Designing a Minibinder for Spiroplasma Dephospho-CoA Kinase

W86, the only tryptophan in this dephospho-CoA kinase from Spiroplasma, presents its broad ring at a largely helical binding site. The site also includes the nonpolar I71, F72 and I153, along with many amide and basic side chains. The binder is a 64-residue miniprotein with three helices. All structures and outcomes below are model predictions, and none has been tested by experiment.

Target sequence: MIIGIYGYIGSGKTTASQYLVEKYQFQYINADLFAKECMQNPVVINYLRKKYDNVVNENNQINKEILRDIIFNNQLDNHDLNAVVWPLVENQTMQLLKQYHNSNVIIEAVTLNTFKIKFDYKIFITAPKKVLYTRVFERDGKSKNQTKNIIKIQKQLFGKNPHKITIHTTKEKEILYNKLDKVMTKILKES

Starting binder: MTKEEQAVEFLKSLYELIEQKPEYADQIKAMASIFFDTYGDDFDDFDVDEVYKEYREEEEKKKQ

Here is the predicted structure of the unmutated complex.
């Protein structure tokens, strides 16, 4: 059984995923970590070194300020980057799925739509926007306006399609855990 | 050009790319979310919804 956990920045996806992994003995894949760290992948490093001057140092480390300028000055070939990056993220996820064959797996990601994976269930994790702003500020130091813009991009990504299973989180983890247990009771009854 | 103006132009370029390559729309939006999360520390003074509206209005004028 493959369950996808997705939702907004600061929604509590990781808390939900870790609870299900621990309680229900799932294997865990965090695809968001792959996407955030994709610029450290040797394939991406080699691509960047060949295409751009000074973005990769002698120790195979990316200069974040130079990469930021390349991204936001439209010097980055976004078509080629997407063609390199997203297959890597998907391939890393598929390799772990093969390693976890015959196991129940949680895949956590901001979106599940970019994967060529047949999810048995998808759980959307969300919270009131005010809660998201507070959590992201406390975790990352991001301003309300920074977080608001990220959420707006993510809302465009999710579209207006109804989410079949939705969990609204609060600050109380026990409330989240009880909601997850109710969802899992239904899922295990249907499987 | 300010960093905010750079972010606005970056978003408009992504919306244009999505129209050219609609099969990659989800990937492009996901990457934009990651880029603003990871590299967007200074990008405070714009509104994504207003940028999208401006982009749509500009595209409609071109289609007259």
């Amino acid at each position: 059984m493959i369950i996808g956990i997705y939702g907004y920045i600061g929604s509590g996806k990781t808390t939900a995923s870790q609870y299900l992994v621990e309680k229900y003995q799932f294997q865990y894949i965090n695809a968001d970590l792959f996407a955030k760290e994709c610029m450290q992948n040797p394939v991406v490093i080699n691509y960047l070194r060949k295409k751009y001057d000074n973005v990769v140092n002698e120790n195979n480390q990316i200069n974040k300020e130079i990469l930021r300028d390349i991204i936001f000055n439209n010097q980055l070939d976004n078509h080629d980057l997407n063609a390199v990056v997203w297959p890597l993220v998907e391939n890393q996820t598929m390799q772990l799925l093969k390693q976890y064959h015959n196991s129940n797996v949680i895949i956590e990601a901001v979106t599940l739509n970019t994967f060529k994976i047949k999810f048995d269930y998808k759980i959307f994790i969300t919270a009131p926007k005010k809660v998201l702003y507070t959590r992201v500020f406390e975790r990352d130091g991001k301003s309300k306006n920074q977080t608001k813009n990220i959420i707006k991009i993510q809302k465009q990504l999710f579209g207006k399609n109804p989410h079949k299973i939705t969990i609204h989180t609060t600050k109380e983890k026990e409330i989240l855990y009880n909601k997850l247990d109710k969802v899992m009771t239904k899922i295990l009854k249907e499987s | 050009m300010t960093k905010e103006e750079q972010a606005v132009e970056f978003l408009k370029s992504l919306y244009e790319l999505i129209e050219q390559k609609p099969e990659y729309a989800d990937q492009i939006k996901a990457m934009a979310s990651i880029f603003f999360d990871t590299y967007g520390d200074d990008f405070d003074d714009f509104d994504v919804d207003e940028v999208y509206k401006e982009y749509r209005e500009e595209e409609e004028k071109k289609k007259q």

Each mutant is built on the best design so far, called the template, and compared with it. Substitutions are always in the binder.

1. Computationally, the mutant carrying Y15→Q + Y39→E binds far less favorably than the template. Binder Y15 hydrogen-bonds to and rests against target Q156, while Y39 lies across target K64, L67, R68 and I71. Without the two rings, the model cannot place the binder reliably. Lost packing is a plausible cause, but neither substitution can be singled out.

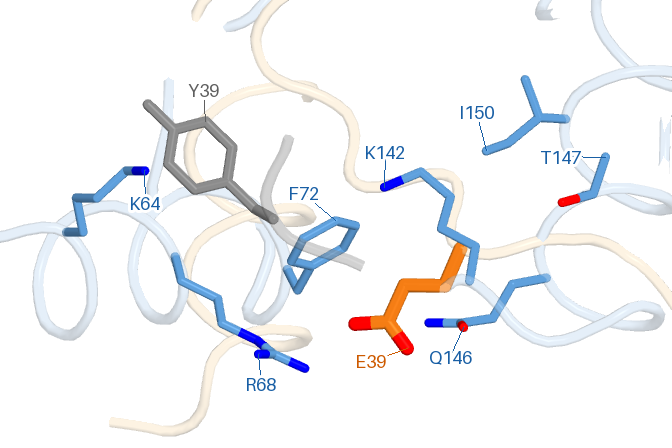
Y39→E laid onto the template's pose near target K64, R68 and F72, with the old side chain gray, the new one orange and target residues blue. These views use one predicted model apiece and draw its polar contacts as dashes; the text counts only contacts that most of the models share.

2. For D47→S, predicted affinity falls. In the loop before helix 3, binder D47 forms a salt bridge with target K152. Serine has no charge and only grazes target N149, and packing against target Q156 and L157 also rearranges. The missing charge pair is the simplest explanation, and the template keeps its aspartate.

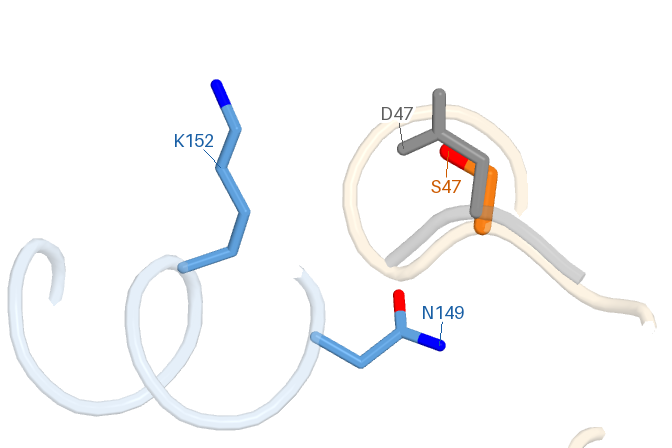
D47→S beside target N149 and K152.

3. If F43→I is introduced, binding is expected to improve. This loop residue packs against target F72 both before and after, and neighboring binder D44 gains contact with target Q146. The smaller, branched side chain may let the loop settle more closely while preserving a nonpolar contact. This mutant becomes the template.

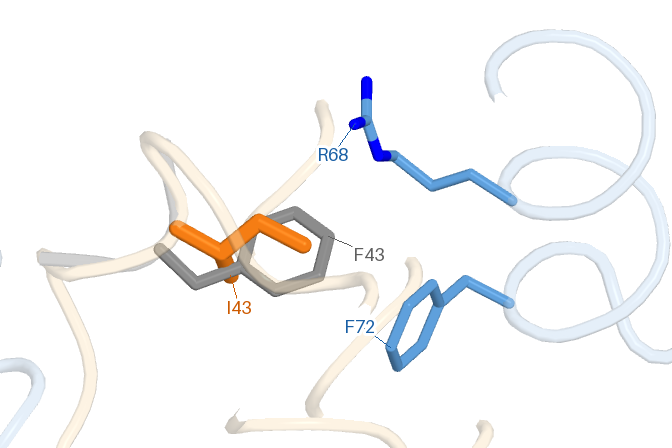
F43→I with target R68 and F72.

4. Checked in silico, E9→D + F35→V looks like a weaker binder. Position 9, in helix 1, goes from brushing target N74 to having no lasting contact. In helix 2, F35 touches target I71 and L81, whereas valine touches I71 and F72 and leaves L81 to binder M31. Valine may be too short here, although the paired change prevents a firm assignment. Neither substitution is kept.

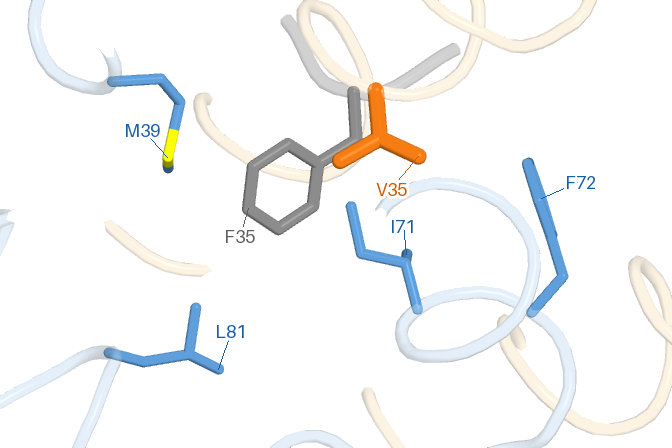
F35→V among target M39, I71, F72 and L81.

5. The mutant carrying Y15→F is computed to bind less well than the template. Phenylalanine lacks only the hydroxyl of tyrosine, yet both the hydrogen bond and the packing with target Q156 disappear. The hydroxyl probably holds the ring against the glutamine, so aromatic character alone seems insufficient. Y15 stays.

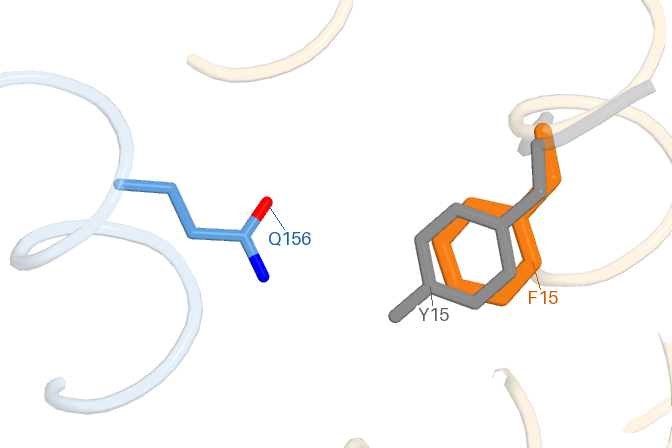
Y15→F beside target Q156.

6. With F10→Y + K29→L, predicted affinity rises. In helix 1, tyrosine preserves the packing of F10 on target I71 and F72. In helix 2, leucine gives up the lysine's hydrogen bond to the backbone of target Q156 but still lies against Q156 and L157. Binder I34 also gains contact with target A35. A nonpolar neighbor may suit L157 better than a charged one, but the gain belongs to the pair, and both substitutions enter the template.

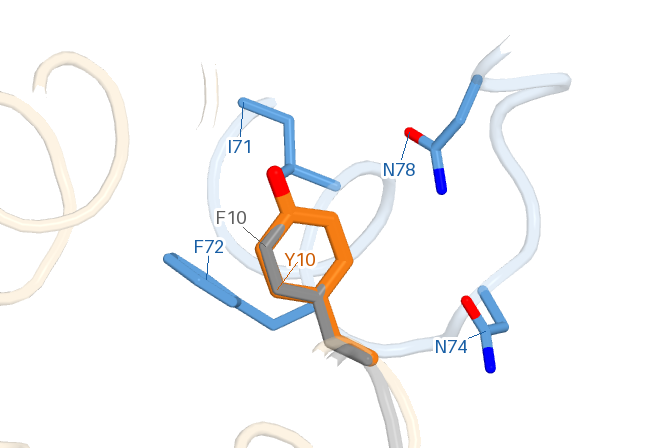
F10→Y with target I71, F72, N74 and N78.

7. If Y10→D + D41→Q is introduced, the model expects binding to weaken greatly. Aspartate 10 forms a salt bridge with target R68 and a hydrogen bond with N73, but loses I71. In the loop, position 41 loses its salt bridge to target K142, and its backbone hydrogen bond moves from R68 to Q146. The new polar contacts apparently cannot repay the combined loss of a ring and an existing charge pair. The template stands.

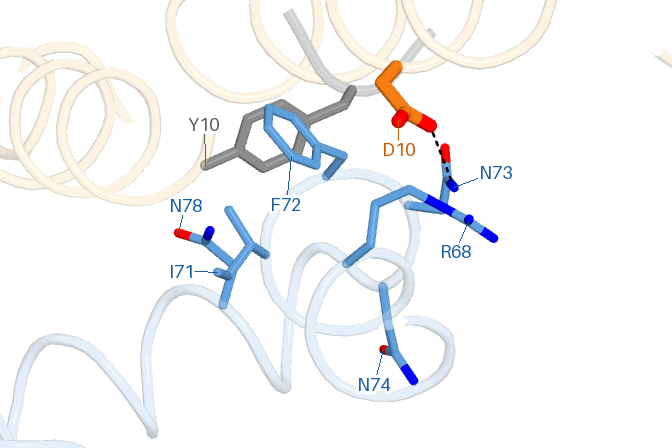
Y10→D near target R68, I71, F72 and N73.

8. Tried in silico, D45→E makes no real difference. This loop aspartate has no persistent partner on the target, and the longer glutamate only just reaches target N145. Keeping the same charge at the margin of the interface would be expected to change little. The substitution is not adopted.

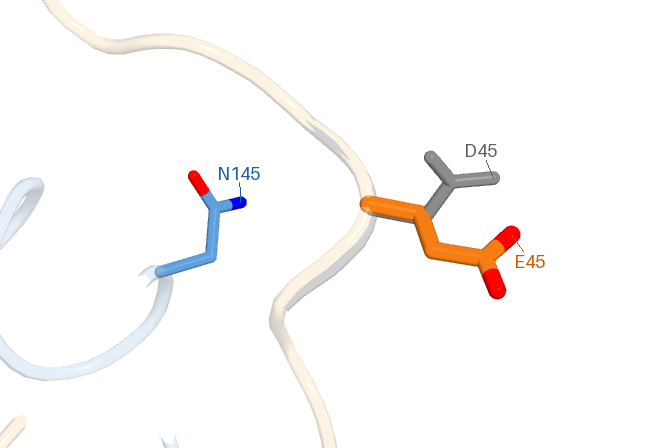
D45→E near target N145.

9. Computationally, the mutant carrying Q27→P binds comparably to the template. Near the start of helix 2, Q27 packs on target W86 and T114 and makes a backbone hydrogen bond with W86. Proline keeps the packing and loses that bond, while binder D26 gains one to target N113. Proline is often tolerated in the first turn of a helix, which may explain its low cost. The template retains Q27.

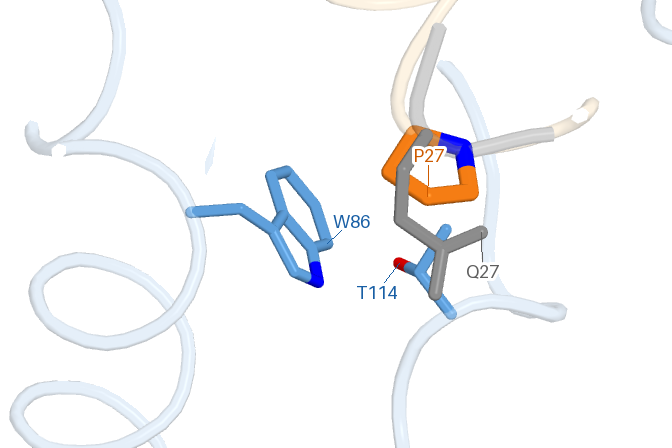
Q27→P against target W86 and T114.

10. For K21→R + Q27→I, predicted affinity is level. Binder K21, in the loop after helix 1, packs on and hydrogen-bonds to target H79, but arginine finds no regular partner. Isoleucine 27, like proline, retains the packing on target W86 and T114 without the hydrogen bond. Neither bond appears essential, though opposing effects could cancel. The pair is set aside.

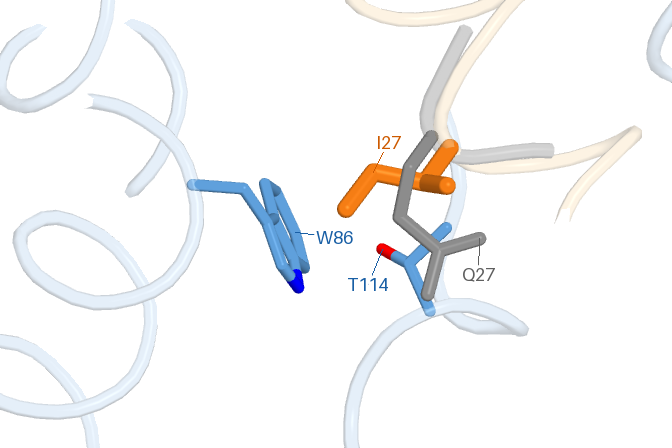
Q27→I against target W86 and T114.

11. If Q6→M is introduced, modelled binding stays about the same. Both side chains reach from helix 1 to target F72 and N73, but only glutamine hydrogen-bonds to N73. New bonds from binder D26 to target N113 and from the backbone of binder F36 to target Q146 may offset the loss. Q6 remains in the template.

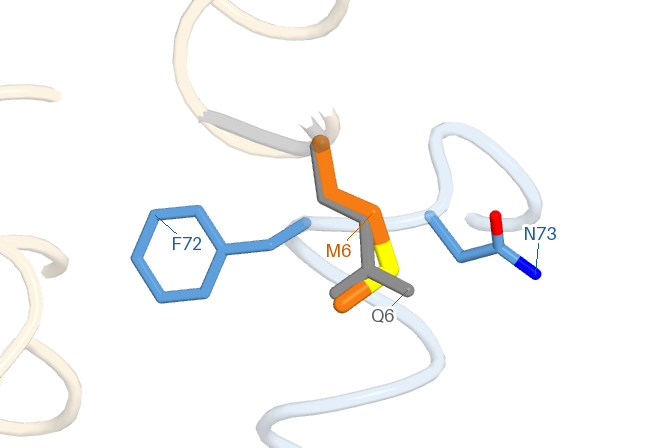
Q6→M beside target F72 and N73.

12. Evaluated in silico, L14→F looks like a step down. Either residue packs from helix 1 against target N78. With the ring present, binder S13 loses its hydrogen bond to target N74 and I34 loses contact with target K36, although other contacts form, including a bond from binder Y10 to target N78. The extra bulk may shift how the binder sits. Leucine is retained.

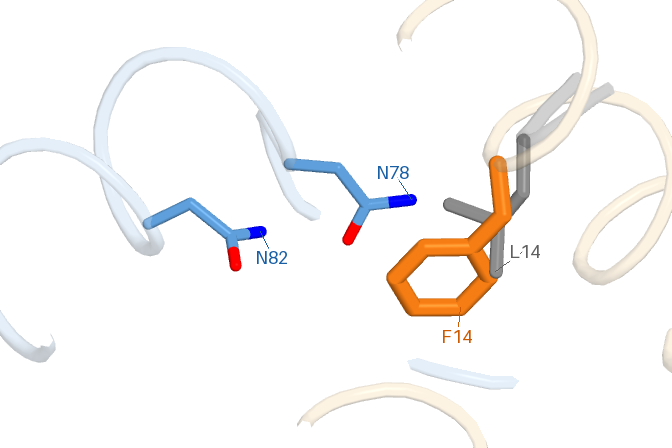
L14→F near target N78 and N82.

13. The mutant carrying F35→M is computed to bind about as well as the template. Methionine keeps the contacts with target M39 and I71, though it misses L81, and binder D26 engages target N113. Set beside the earlier valine mutant, this suggests that position 35 benefits from nonpolar reach but need not be aromatic. The template is unchanged.

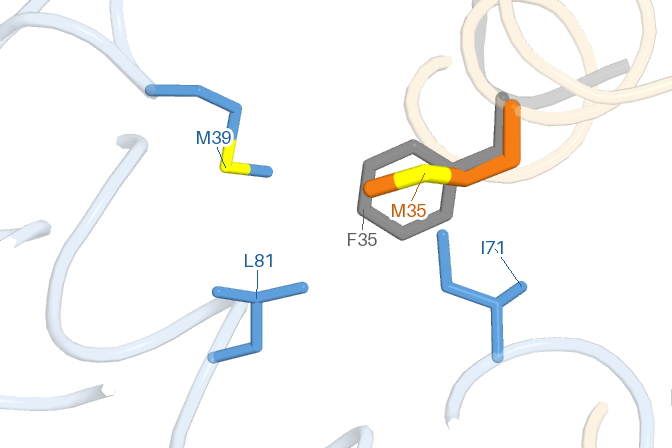
F35→M among target M39, I71 and L81.

14. With L14→F + L29→M, predicted affinity drops. Methionine 29 adds target I153 to its contacts with Q156 and L157. Phenylalanine 14 still meets target N78, and the contacts from binder S13 to target N74 and from binder I34 to target K36 vanish again. Since L14→F is unfavorable alone, it is the likelier cause, and methionine does not rescue it. Both leucines stay.

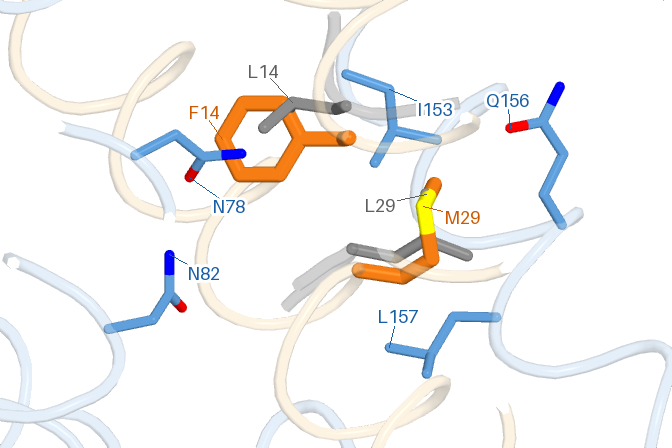
L14→F + L29→M with target N78, N82, I153, Q156 and L157.

15. If E9→Y is introduced, binding is expected to remain much as it is. The glutamate has no stable target contact. Tyrosine reaches target N73, but binder Q6 loses its hydrogen bond to the same residue. One peripheral contact seems to be traded for another, and the substitution is not carried forward.

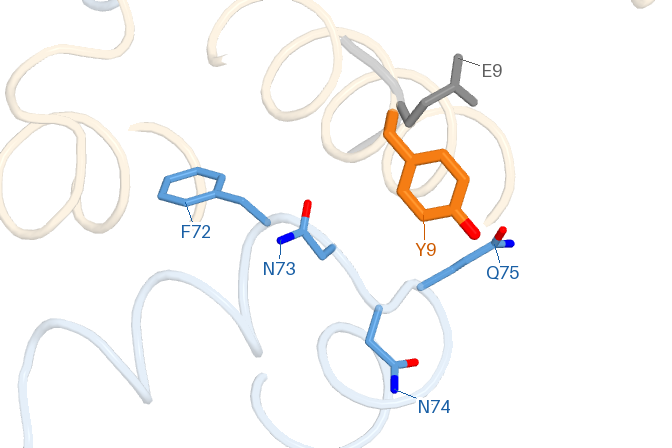
E9→Y near target F72, N73, N74 and Q75.

16. Checked in silico, Y15→E + F35→E looks like a far weaker binder. The template's Y15 engages target Q156, and its F35 packs among target M39, I71 and L81. The mutant yields no dependable binding arrangement, so its contacts cannot be read. Burying a carboxylate among nonpolar residues is generally costly, and replacing Y15 was already unfavorable, so both substitutions may contribute. Both are discarded.

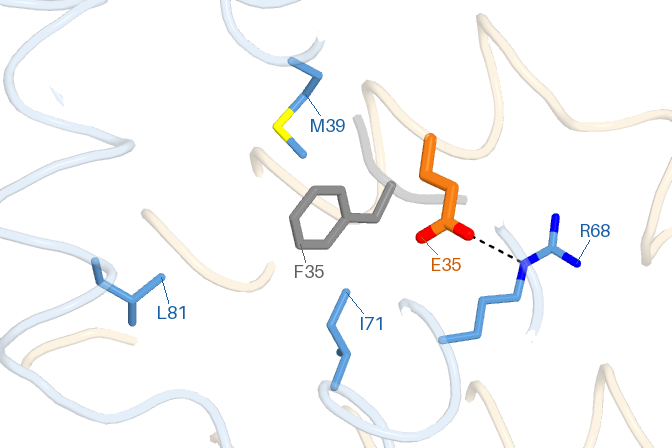
F35→E with target M39, R68, I71 and L81.

17. Computationally, the mutant carrying A30→Q + F36→V binds on a par with the template. In helix 2, glutamine 30 keeps the alanine's contact with target W86, adds packing on V110 and T111, and hydrogen-bonds to D32 and T111. Valine 36 gives up target F72 and I153 for I150 and a backbone bond to Q146, while binder S33 loses its bond to target Q154. Gains and losses may balance, and the template is kept.

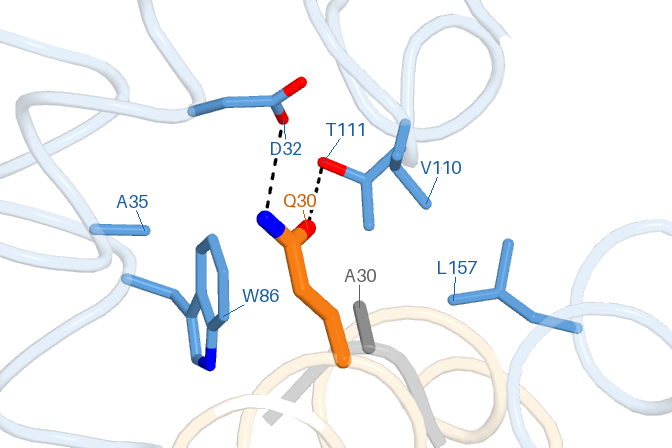
A30→Q with target D32, W86, V110 and T111.

The best design overall is mutant 6, which differs from the start by F10→Y + K29→L + F43→I. It is predicted to bind better than the starting binder, and its interface is modelled with confidence.

Final binder: MTKEEQAVEYLKSLYELIEQKPEYADQILAMASIFFDTYGDDIDDFDVDEVYKEYREEEEKKKQ

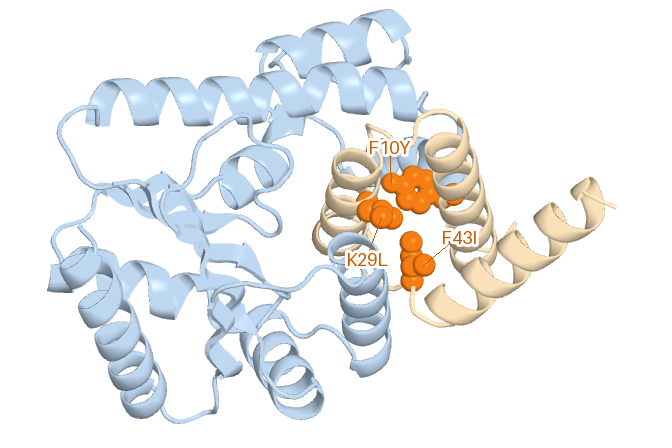
The final complex, with the target pale blue, the binder pale orange and the side chains that differ from the start shown as orange spheres.

The predictions favor a binder that covers the target's nonpolar surface around I71 and F72. Binder position 10 suits an aromatic ring, position 35 a long nonpolar side chain such as phenylalanine or methionine, and position 43 isoleucine over phenylalanine. Binder Y39 spans target K64, L67, R68 and I71, and L29 lies against target L157, although neither was changed alone. Target W86 is covered by binder positions 27, 30 and 31, with position 27 accepting quite different side chains.

Among polar contacts, the predictions favor tyrosine at binder position 15 for target Q156 and an acidic residue at 47 for target K152. The salt bridge from binder D41 to target K142 is worth preserving on weaker evidence. Binder positions 6, 9 and 45 tolerate change but show no gain. The changes to avoid are replacing Y15, removing the charge at 47, enlarging L14 to phenylalanine and, judging from the paired substitutions, putting acids in place of the rings at 10, 35 or 39.